# Substitutions in a minibinder against an anti-sigma factor antagonist

The target was an anti-sigma factor antagonist from Bacillota. Its binding site was a largely helical surface of small and nonpolar residues, bordered by arginines and lysines.

Target sequence: MPLTVKKQGEKLVASIRGDIDHHSALALRNAIDEAISRFRSKTLVLDFSEVTFMDSSGVGLVLGRYRNICAYGGELELRGLSLRHMKIMKLSGIEKIAKIKGGEENVKAAK

Starting 80-residue minibinder: SDEEEAADVARRAKKLIAALKASGGKVPDEALDEYGKLMLKGQAIVDRLRAQGDLERADFFARLLKELRREMIAALRLSR

In silico complex, binder last:
């Protein structure tokens, strides 16, 4: 399955696998929204560690889930973004509304 | 032309932001996808202008995109 949703403490973790595009986005939206309404966790985590491809549909996925989790008083966290996918998110301003972990805003020479 | 494309991106982004504000955030998810497409397309235009050496137009449009992003995020925060 291209999506795994698990509750981890007070966080709801949605782990996305494979492609995020306009073909996959509808099913992803629906599954994540169902989980948000069911568990009403304080933090929604979107984990991109196993995402192989992402176009602008990833932006809509994130913005829409931000709107939805915030309707329940929650907050949004993004994890596991590659540098390429992080660039897409920052071009859209998403770092201003979501906590980003596992991706580097400051890509220092800590290689 | 790059100028016509940039103007189209800005116009369409402004229209989406206005719709978001007017609806209290109740736009279809497809509108949020379109915003994402416009930001990526806008950046591609900036990159092309820079590659062509047209730094003045590139910088102008980059600043406009930054302002549009700021407006979009502000509208999303207010519509929650």
């Amino acid at each position: 399955m291209p999506l795994t949703v698990k509750k981890q403490g007070e966080k709801l973790v949605a782990s996305i696998r494979g492609d995020i595009d306009h073909h996959s986005a509808l099913a992803l939206r629906n599954a994540i929204d169902e989980a948000i309404s069911r568990f009403r966790s304080k933090t929604l985590v979107l984990d991109f560690s196993e995402v192989t491809f992402m176009d602008s549909s990833g932006v809509g996925l994130v913005l829409g889930r931000y709107r939805n989790i915030c309707a329940y008083g929650g907050e949004l966290e993004l994890r596991g973004l590659s540098l390429r996918h992080m660039k897409i998110m920052k071009l859209s301003g998403i770092e201003k509304i979501a906590k980003i972990k596992g991706g580097e805003e400051n890509v220092k020479a800590a290689k | 032309s790059d100028e016509e494309e940039a103007a189209d991106v800005a116009r369409r982004a402004k229209k989406l932001i206005a719709a978001l504000k007017a609806s209290g955030g109740k736009v279809p998810d497809e509108a949020l996808d379109e915003y994402g497409k416009l930001m990526l397309k806008g950046q591609a235009i900036v990159d092309r202008l820079r590659a062509q050496g047209d730094l003045e137009r590139a910088d102008f449009f980059a600043r406009l995109l930054k302002e549009l992003r700021r407006e979009m995020i502000a509208a999303l925060r207010l519509s929650r």

All structures and binding effects described here were predicted by computation, and none was measured.

The binder met the target mainly through helices 2 and 3. Each mutant was made from, and compared with, the best binder so far, called the template. Substitutions were carried forward only where stated.

## 1. Val27Thr and Arg69Glu

The binder's loop residue Val27 made a backbone hydrogen bond to target Arg67, while Arg69 in helix 3 lay against target Leu91 and Ser92 and bonded to the Leu91 backbone. The pair was predicted to be neutral. Thr27 kept its bond, and Glu69 formed a salt bridge with target Lys96. This may have offset its closeness to target Glu95 and the loss of several hydrogen bonds.

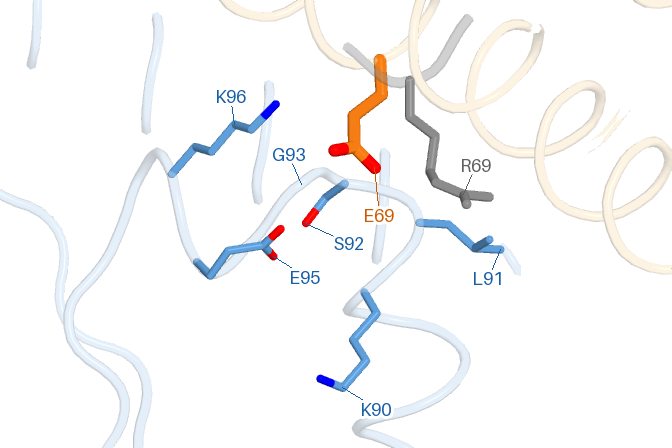
Arg69Glu (old side chain gray, new orange) with target residues in blue, including Leu91, Glu95 and Lys96. Throughout, dashed lines are the polar contacts of just the one model drawn; the text follows the consensus of the predictions, so the two can differ.

## 2. Leu40Met

Leu40 in helix 2 rested against target Ser56 and Ile88. The predicted effect was negligible. Methionine reached the same residues, suggesting that either nonpolar side chain could fill this space.

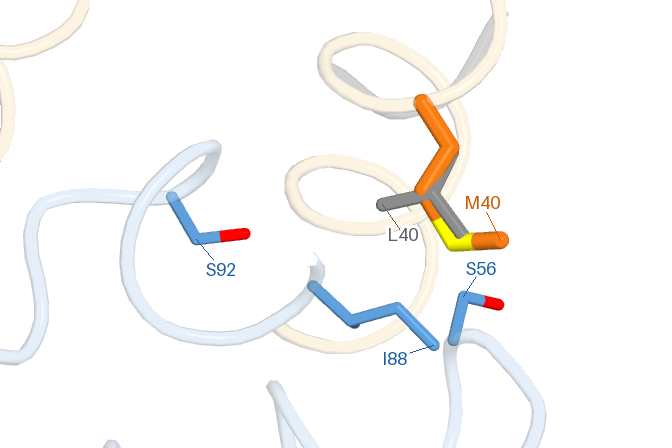
Leu40Met with target Ser56, Ile88 and Ser92.

## 3. Glu30Leu and Arg77Ser

Glu30 in helix 2 formed a salt bridge with target Arg29, and Arg77 in helix 3 lay against target Lys96, bonding to its backbone. This mutant was expected to be a weaker binder. Leu30 only grazed target Arg29, and Ser77 hydrogen-bonded to target Tyr66 instead. Losing either the charge pair or the long side chain could have been responsible.

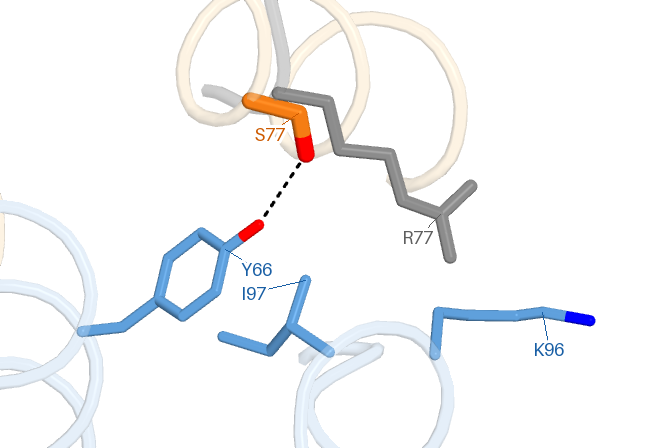
Arg77Ser with target Tyr66, Lys96 and Ile97.

## 4. Arg77Met

Arg77, the partner of target Lys96, was next replaced alone. The substitution was predicted to be neutral. Met77 lost the hydrogen bond and took over from binder Ile73 in contacting target Ile97, so nonpolar packing may have compensated.

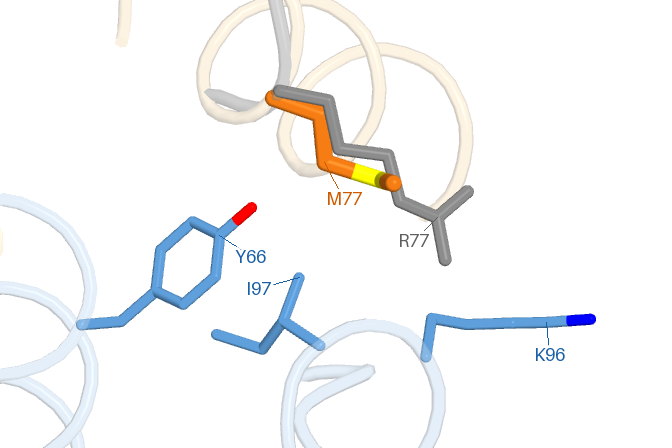
Arg77Met with target Tyr66, Lys96 and Ile97.

## 5. Leu32Ala and Lys37Arg

In helix 2, Leu32 contacted target Leu63, and Lys37 contacted target Ser56. The predicted effect was negative. Ala32 sat against target Gly60 and Leu63, Arg37 scarcely reached target Ser56, and binder Val27 and Asp29 lost their polar links to target Arg67. Reduced nonpolar bulk at position 32 was a plausible cause.

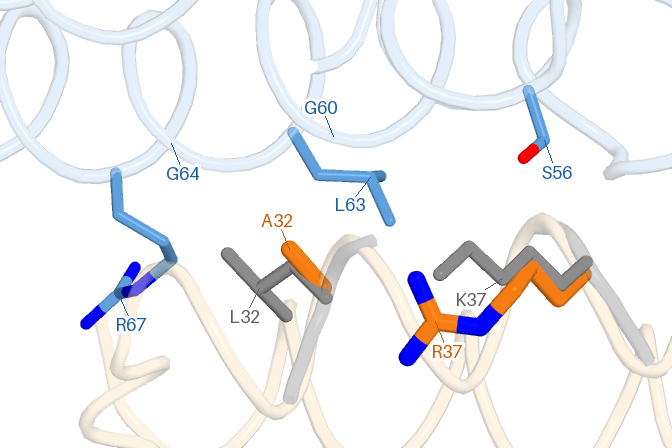
Leu32Ala and Lys37Arg with target Ser56, Gly60, Leu63 and Arg67.

## 6. Lys37Gln and Leu40Lys

Both original residues touched target Ser56, and Leu40 also met target Ile88. The combination was predicted to be strongly deleterious. Gln37 hydrogen-bonded to target Ser56, but Lys40 made no lasting contact. A charged group was probably ill suited to the nonpolar spot that leucine and methionine had filled, although neither substitution was tested alone.

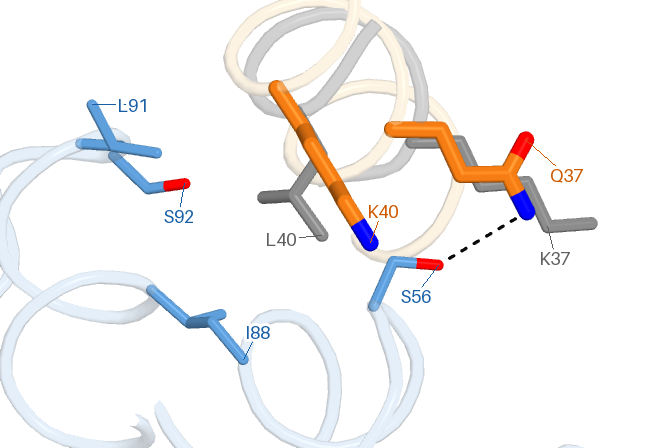
Lys37Gln and Leu40Lys with target Ser56, Ile88 and Leu91.

## 7. Lys37Arg

Lys37, beside target Ser56, was changed on its own. Predicted binding was essentially unchanged. Arginine preserved both charge and contact, which implicated Leu32Ala, alone or in combination, in the result for mutant 5.

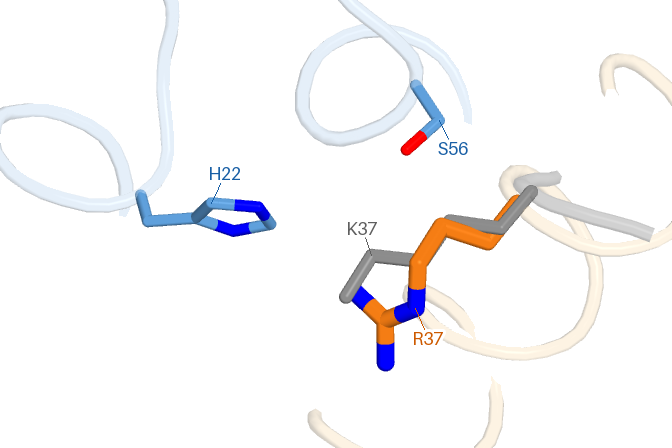
Lys37Arg with target His22 and Ser56.

## 8. Arg77Gly and Arg80Lys

Arg77 bonded to target Lys96, and the binder's terminal Arg80 lay against target Tyr66 and Cys70. Weaker binding was expected for this mutant. Gly77 had no stable contact, and Lys80 retained only target Cys70. Reduced packing, or glycine's tendency to loosen a helix, may have contributed.

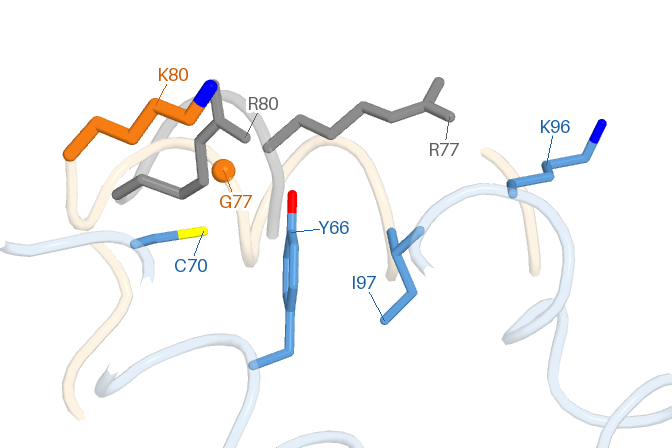
Arg77Gly and Arg80Lys with target Tyr66, Cys70 and Lys96.

## 9. Asp29Pro and Leu32Val

Asp29 in helix 2 formed salt bridges with target Arg29, Arg65 and Arg67, while Leu32 met target Leu63. The predicted effect was strongly negative. Pro29 still touched target Arg29 but could form no salt bridges, and Val32 contacted target Gly60 and Leu63. Removing an acid from this basic cluster was a likely cause, though the shorter valine may have shared the blame.

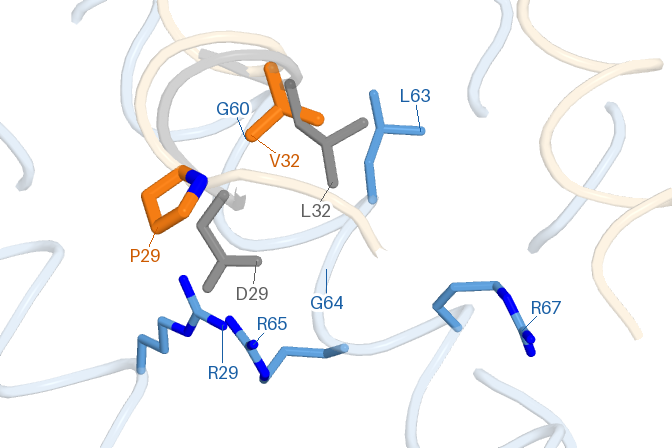
Asp29Pro and Leu32Val with target Arg29, Leu63, Arg65 and Arg67.

## 10. Gly36Arg

Gly36 in helix 2 lightly brushed target Ser56, Val59 and Ser92. Arginine here was predicted to be highly deleterious. No reliable bound arrangement emerged. Glycine probably allowed the helix to approach closely, leaving no room for a large side chain.

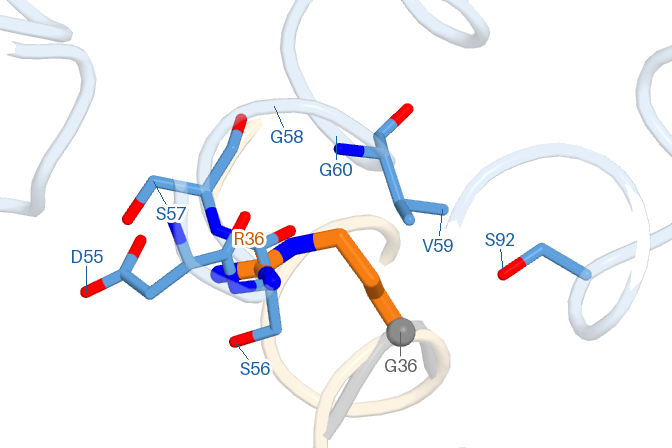
Gly36Arg, overlaid on the template's pose, with target Ser56, Val59 and Ser92.

## 11. Leu32Phe

Leu32 packed only against target Leu63. The mutant was expected to be a stronger binder and became the template. Phe32 spanned target Gly60, Leu63, Gly64 and Arg67, while binder Leu76 drew back from Leu63. Glycines leave a shallow hollow on a helix, which the flat ring probably covered better than leucine had.

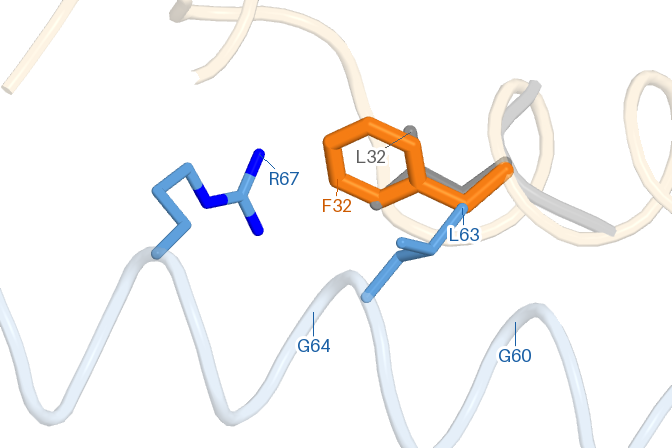
Leu32Phe with target Gly60, Leu63, Gly64 and Arg67.

## 12. Phe32Asn and Gly36Tyr

Phe32 covered the hollow at target Gly60 and Gly64, and Gly36 lay near target Val59. A much weaker binder was expected from this pair. The complex could not be modelled with confidence. Crowding at position 36 would agree with mutant 10, but exchanging the ring at 32 for a small polar group may also have mattered.

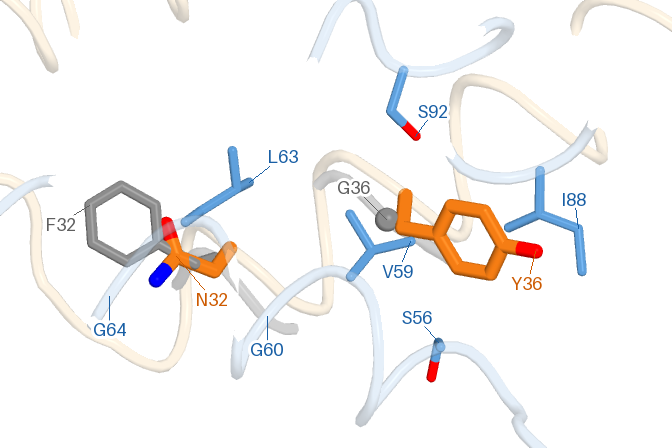
Phe32Asn and Gly36Tyr with target Ser56, Val59, Gly60 and Leu63.

## 13. Arg77Lys

Arg77 hydrogen-bonded to the backbone of target Lys96. Lysine was predicted to be neutral. It kept that bond and added contact with target Ile97, suggesting, as methionine had, that various long side chains could serve here.

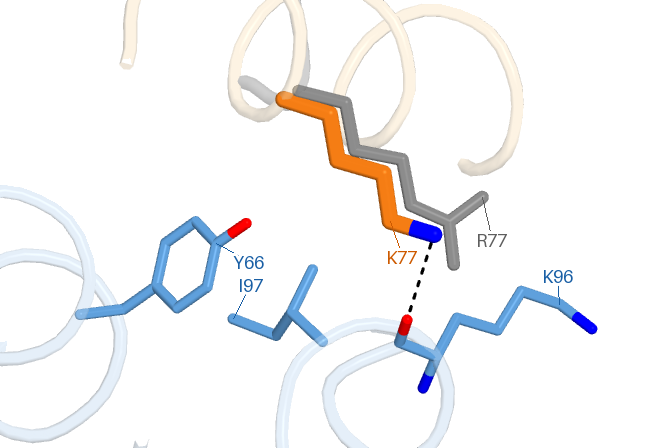
Arg77Lys with target Tyr66, Lys96 and Ile97.

## 14. Phe32Tyr

Phe32 lay across target Gly60, Leu63, Gly64 and Arg67. Adding a hydroxyl had no appreciable predicted effect. Tyr32 covered the same residues, although binder Val27 and Asp29 lost their polar links to target Arg67. The shared aromatic ring appeared to be the important feature.

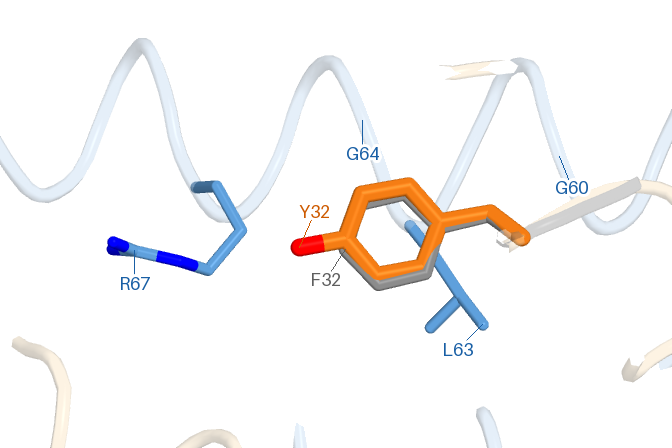
Phe32Tyr with target Gly60, Leu63, Gly64 and Arg67.

## 15. Phe32Ile and Tyr35Asp

Phe32 occupied the glycine hollow, while Tyr35 in helix 2 contacted target Leu63 and Ser92 and bonded to the Ser92 backbone. The predicted effect was large and negative. Ile32 missed target Gly64, Asp35 hardly met the target, and binder Asp29 lost its salt bridge to target Arg65. Losing both rings and placing a charge beside a nonpolar surface were plausible causes that could not be separated.

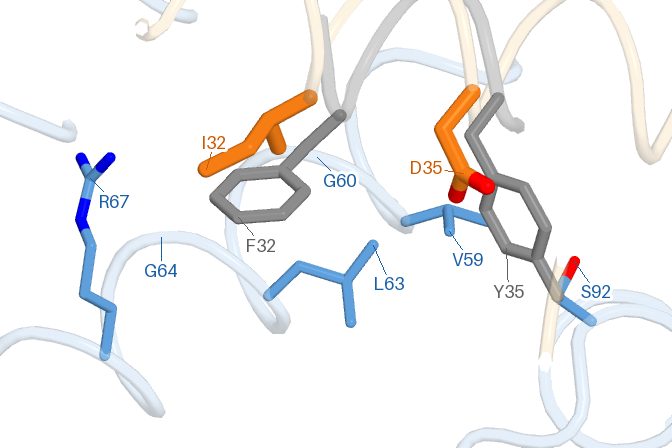
Phe32Ile and Tyr35Asp with target Val59, Leu63, Gly64 and Ser92.

## 16. Tyr35Ala

Tyr35 bridged target Leu63 and Ser92. Its truncation was predicted to be deleterious. Ala35 made no persistent contact, and new packing by helix 3, including binder Met72 on target Leu63, apparently failed to replace the ring and its hydrogen bond.

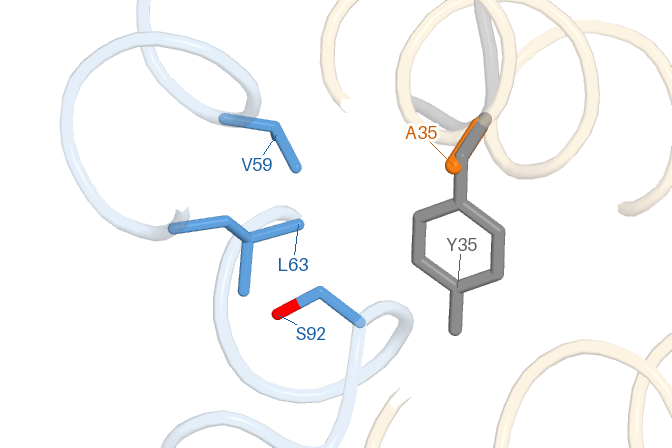
Tyr35Ala with target Val59, Leu63 and Ser92.

## 17. Asp33Ser and Leu76Met

Binder Asp33 in helix 2 formed a salt bridge with target Arg29, and Leu76 in helix 3 only skimmed target Leu63 and Tyr66. The pair was predicted to be beneficial, and both substitutions entered the template. Ser33 exchanged the salt bridge for a backbone hydrogen bond to target Ser56, while Met76 settled against target Leu63 and Tyr66. Binder Asp29 also no longer lay near the like charge of the target's own Asp33. Any of these changes could have helped.

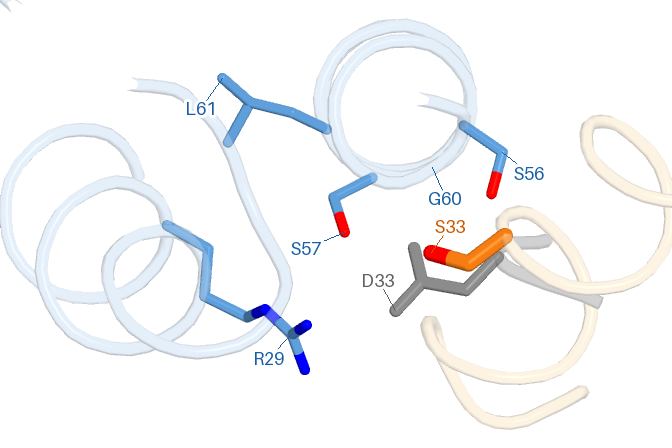
Asp33Ser with target Arg29, Ser56, Ser57 and Gly60.

## 18. Met76Leu

Met76, which contacted target Leu63 and Tyr66, was returned to leucine. The reversion was predicted to be neutral, and the template kept methionine. Of those partners, Leu76 retained only Tyr66. Since Ser33 remained, the preceding gain probably came mainly from Asp33Ser.

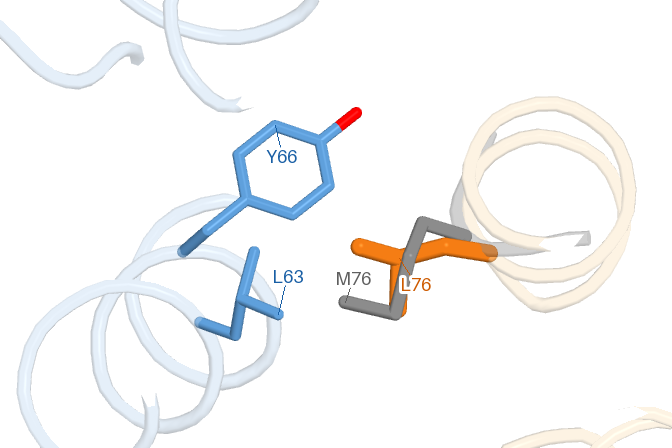
Met76Leu with target Leu63 and Tyr66.

## 19. Val27Leu and Met76Leu

Val27 made its backbone bond to target Arg67, and Met76 touched target Leu63 and Tyr66. This mutant was expected to bind about as well as the template. Leu27 lost the bond, and Leu76 rested on target Leu63. Both positions appeared tolerant of conservative changes.

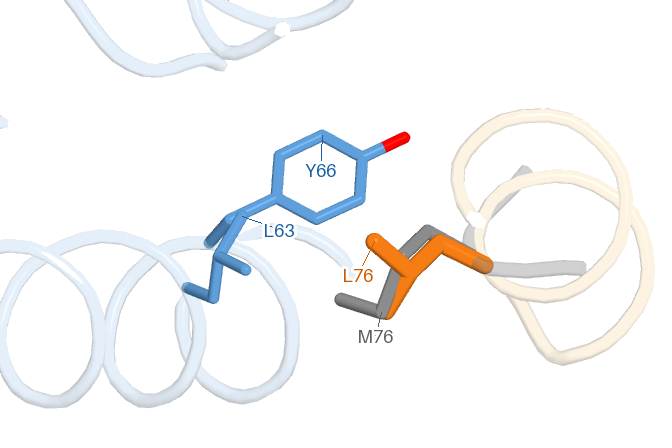
Met76Leu in the double mutant, with target Leu63 and Tyr66.

## The best design and what the target favored

The best design was mutant 17, which carried Leu32Phe, Asp33Ser and Leu76Met. Its interface was modelled with confidence, and it was expected to be a stronger binder than the starting design.

Final sequence: SDEEEAADVARRAKKLIAALKASGGKVPDEAFSEYGKLMLKGQAIVDRLRAQGDLERADFFARLLKELRREMIAAMRLSR

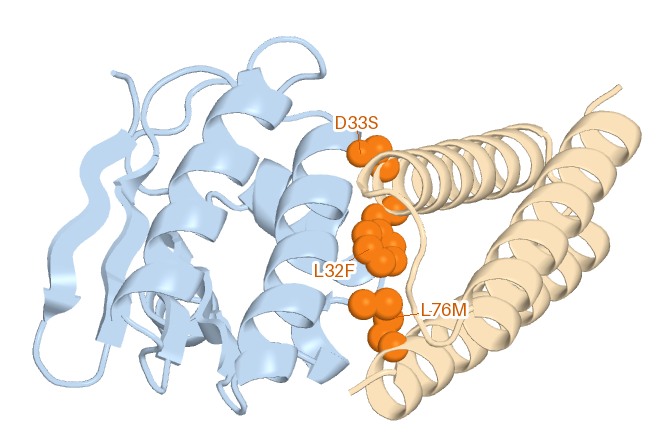
The final complex, with the target pale blue, the binder pale orange and side chains differing from the start as orange spheres.

The predictions favored an interface centered on binder helix 2. Position 32 was best filled by an aromatic ring over target Gly60 and Gly64, position 35 by tyrosine spanning target Leu63 and Ser92, and position 36 by glycine. Serine was preferred to aspartate at 33. Evidence involving double mutants also supported, less firmly, an acid at 29 facing the target's arginines, a nonpolar residue at 40 against target Ile88, and a long side chain at 77 in helix 3. Leucine and methionine served comparably at 76.

The predictions argued against bulk at binder position 36 and against removing the ring at 35. They also suggested avoiding small side chains at 32, proline at 29 and a charge at 40.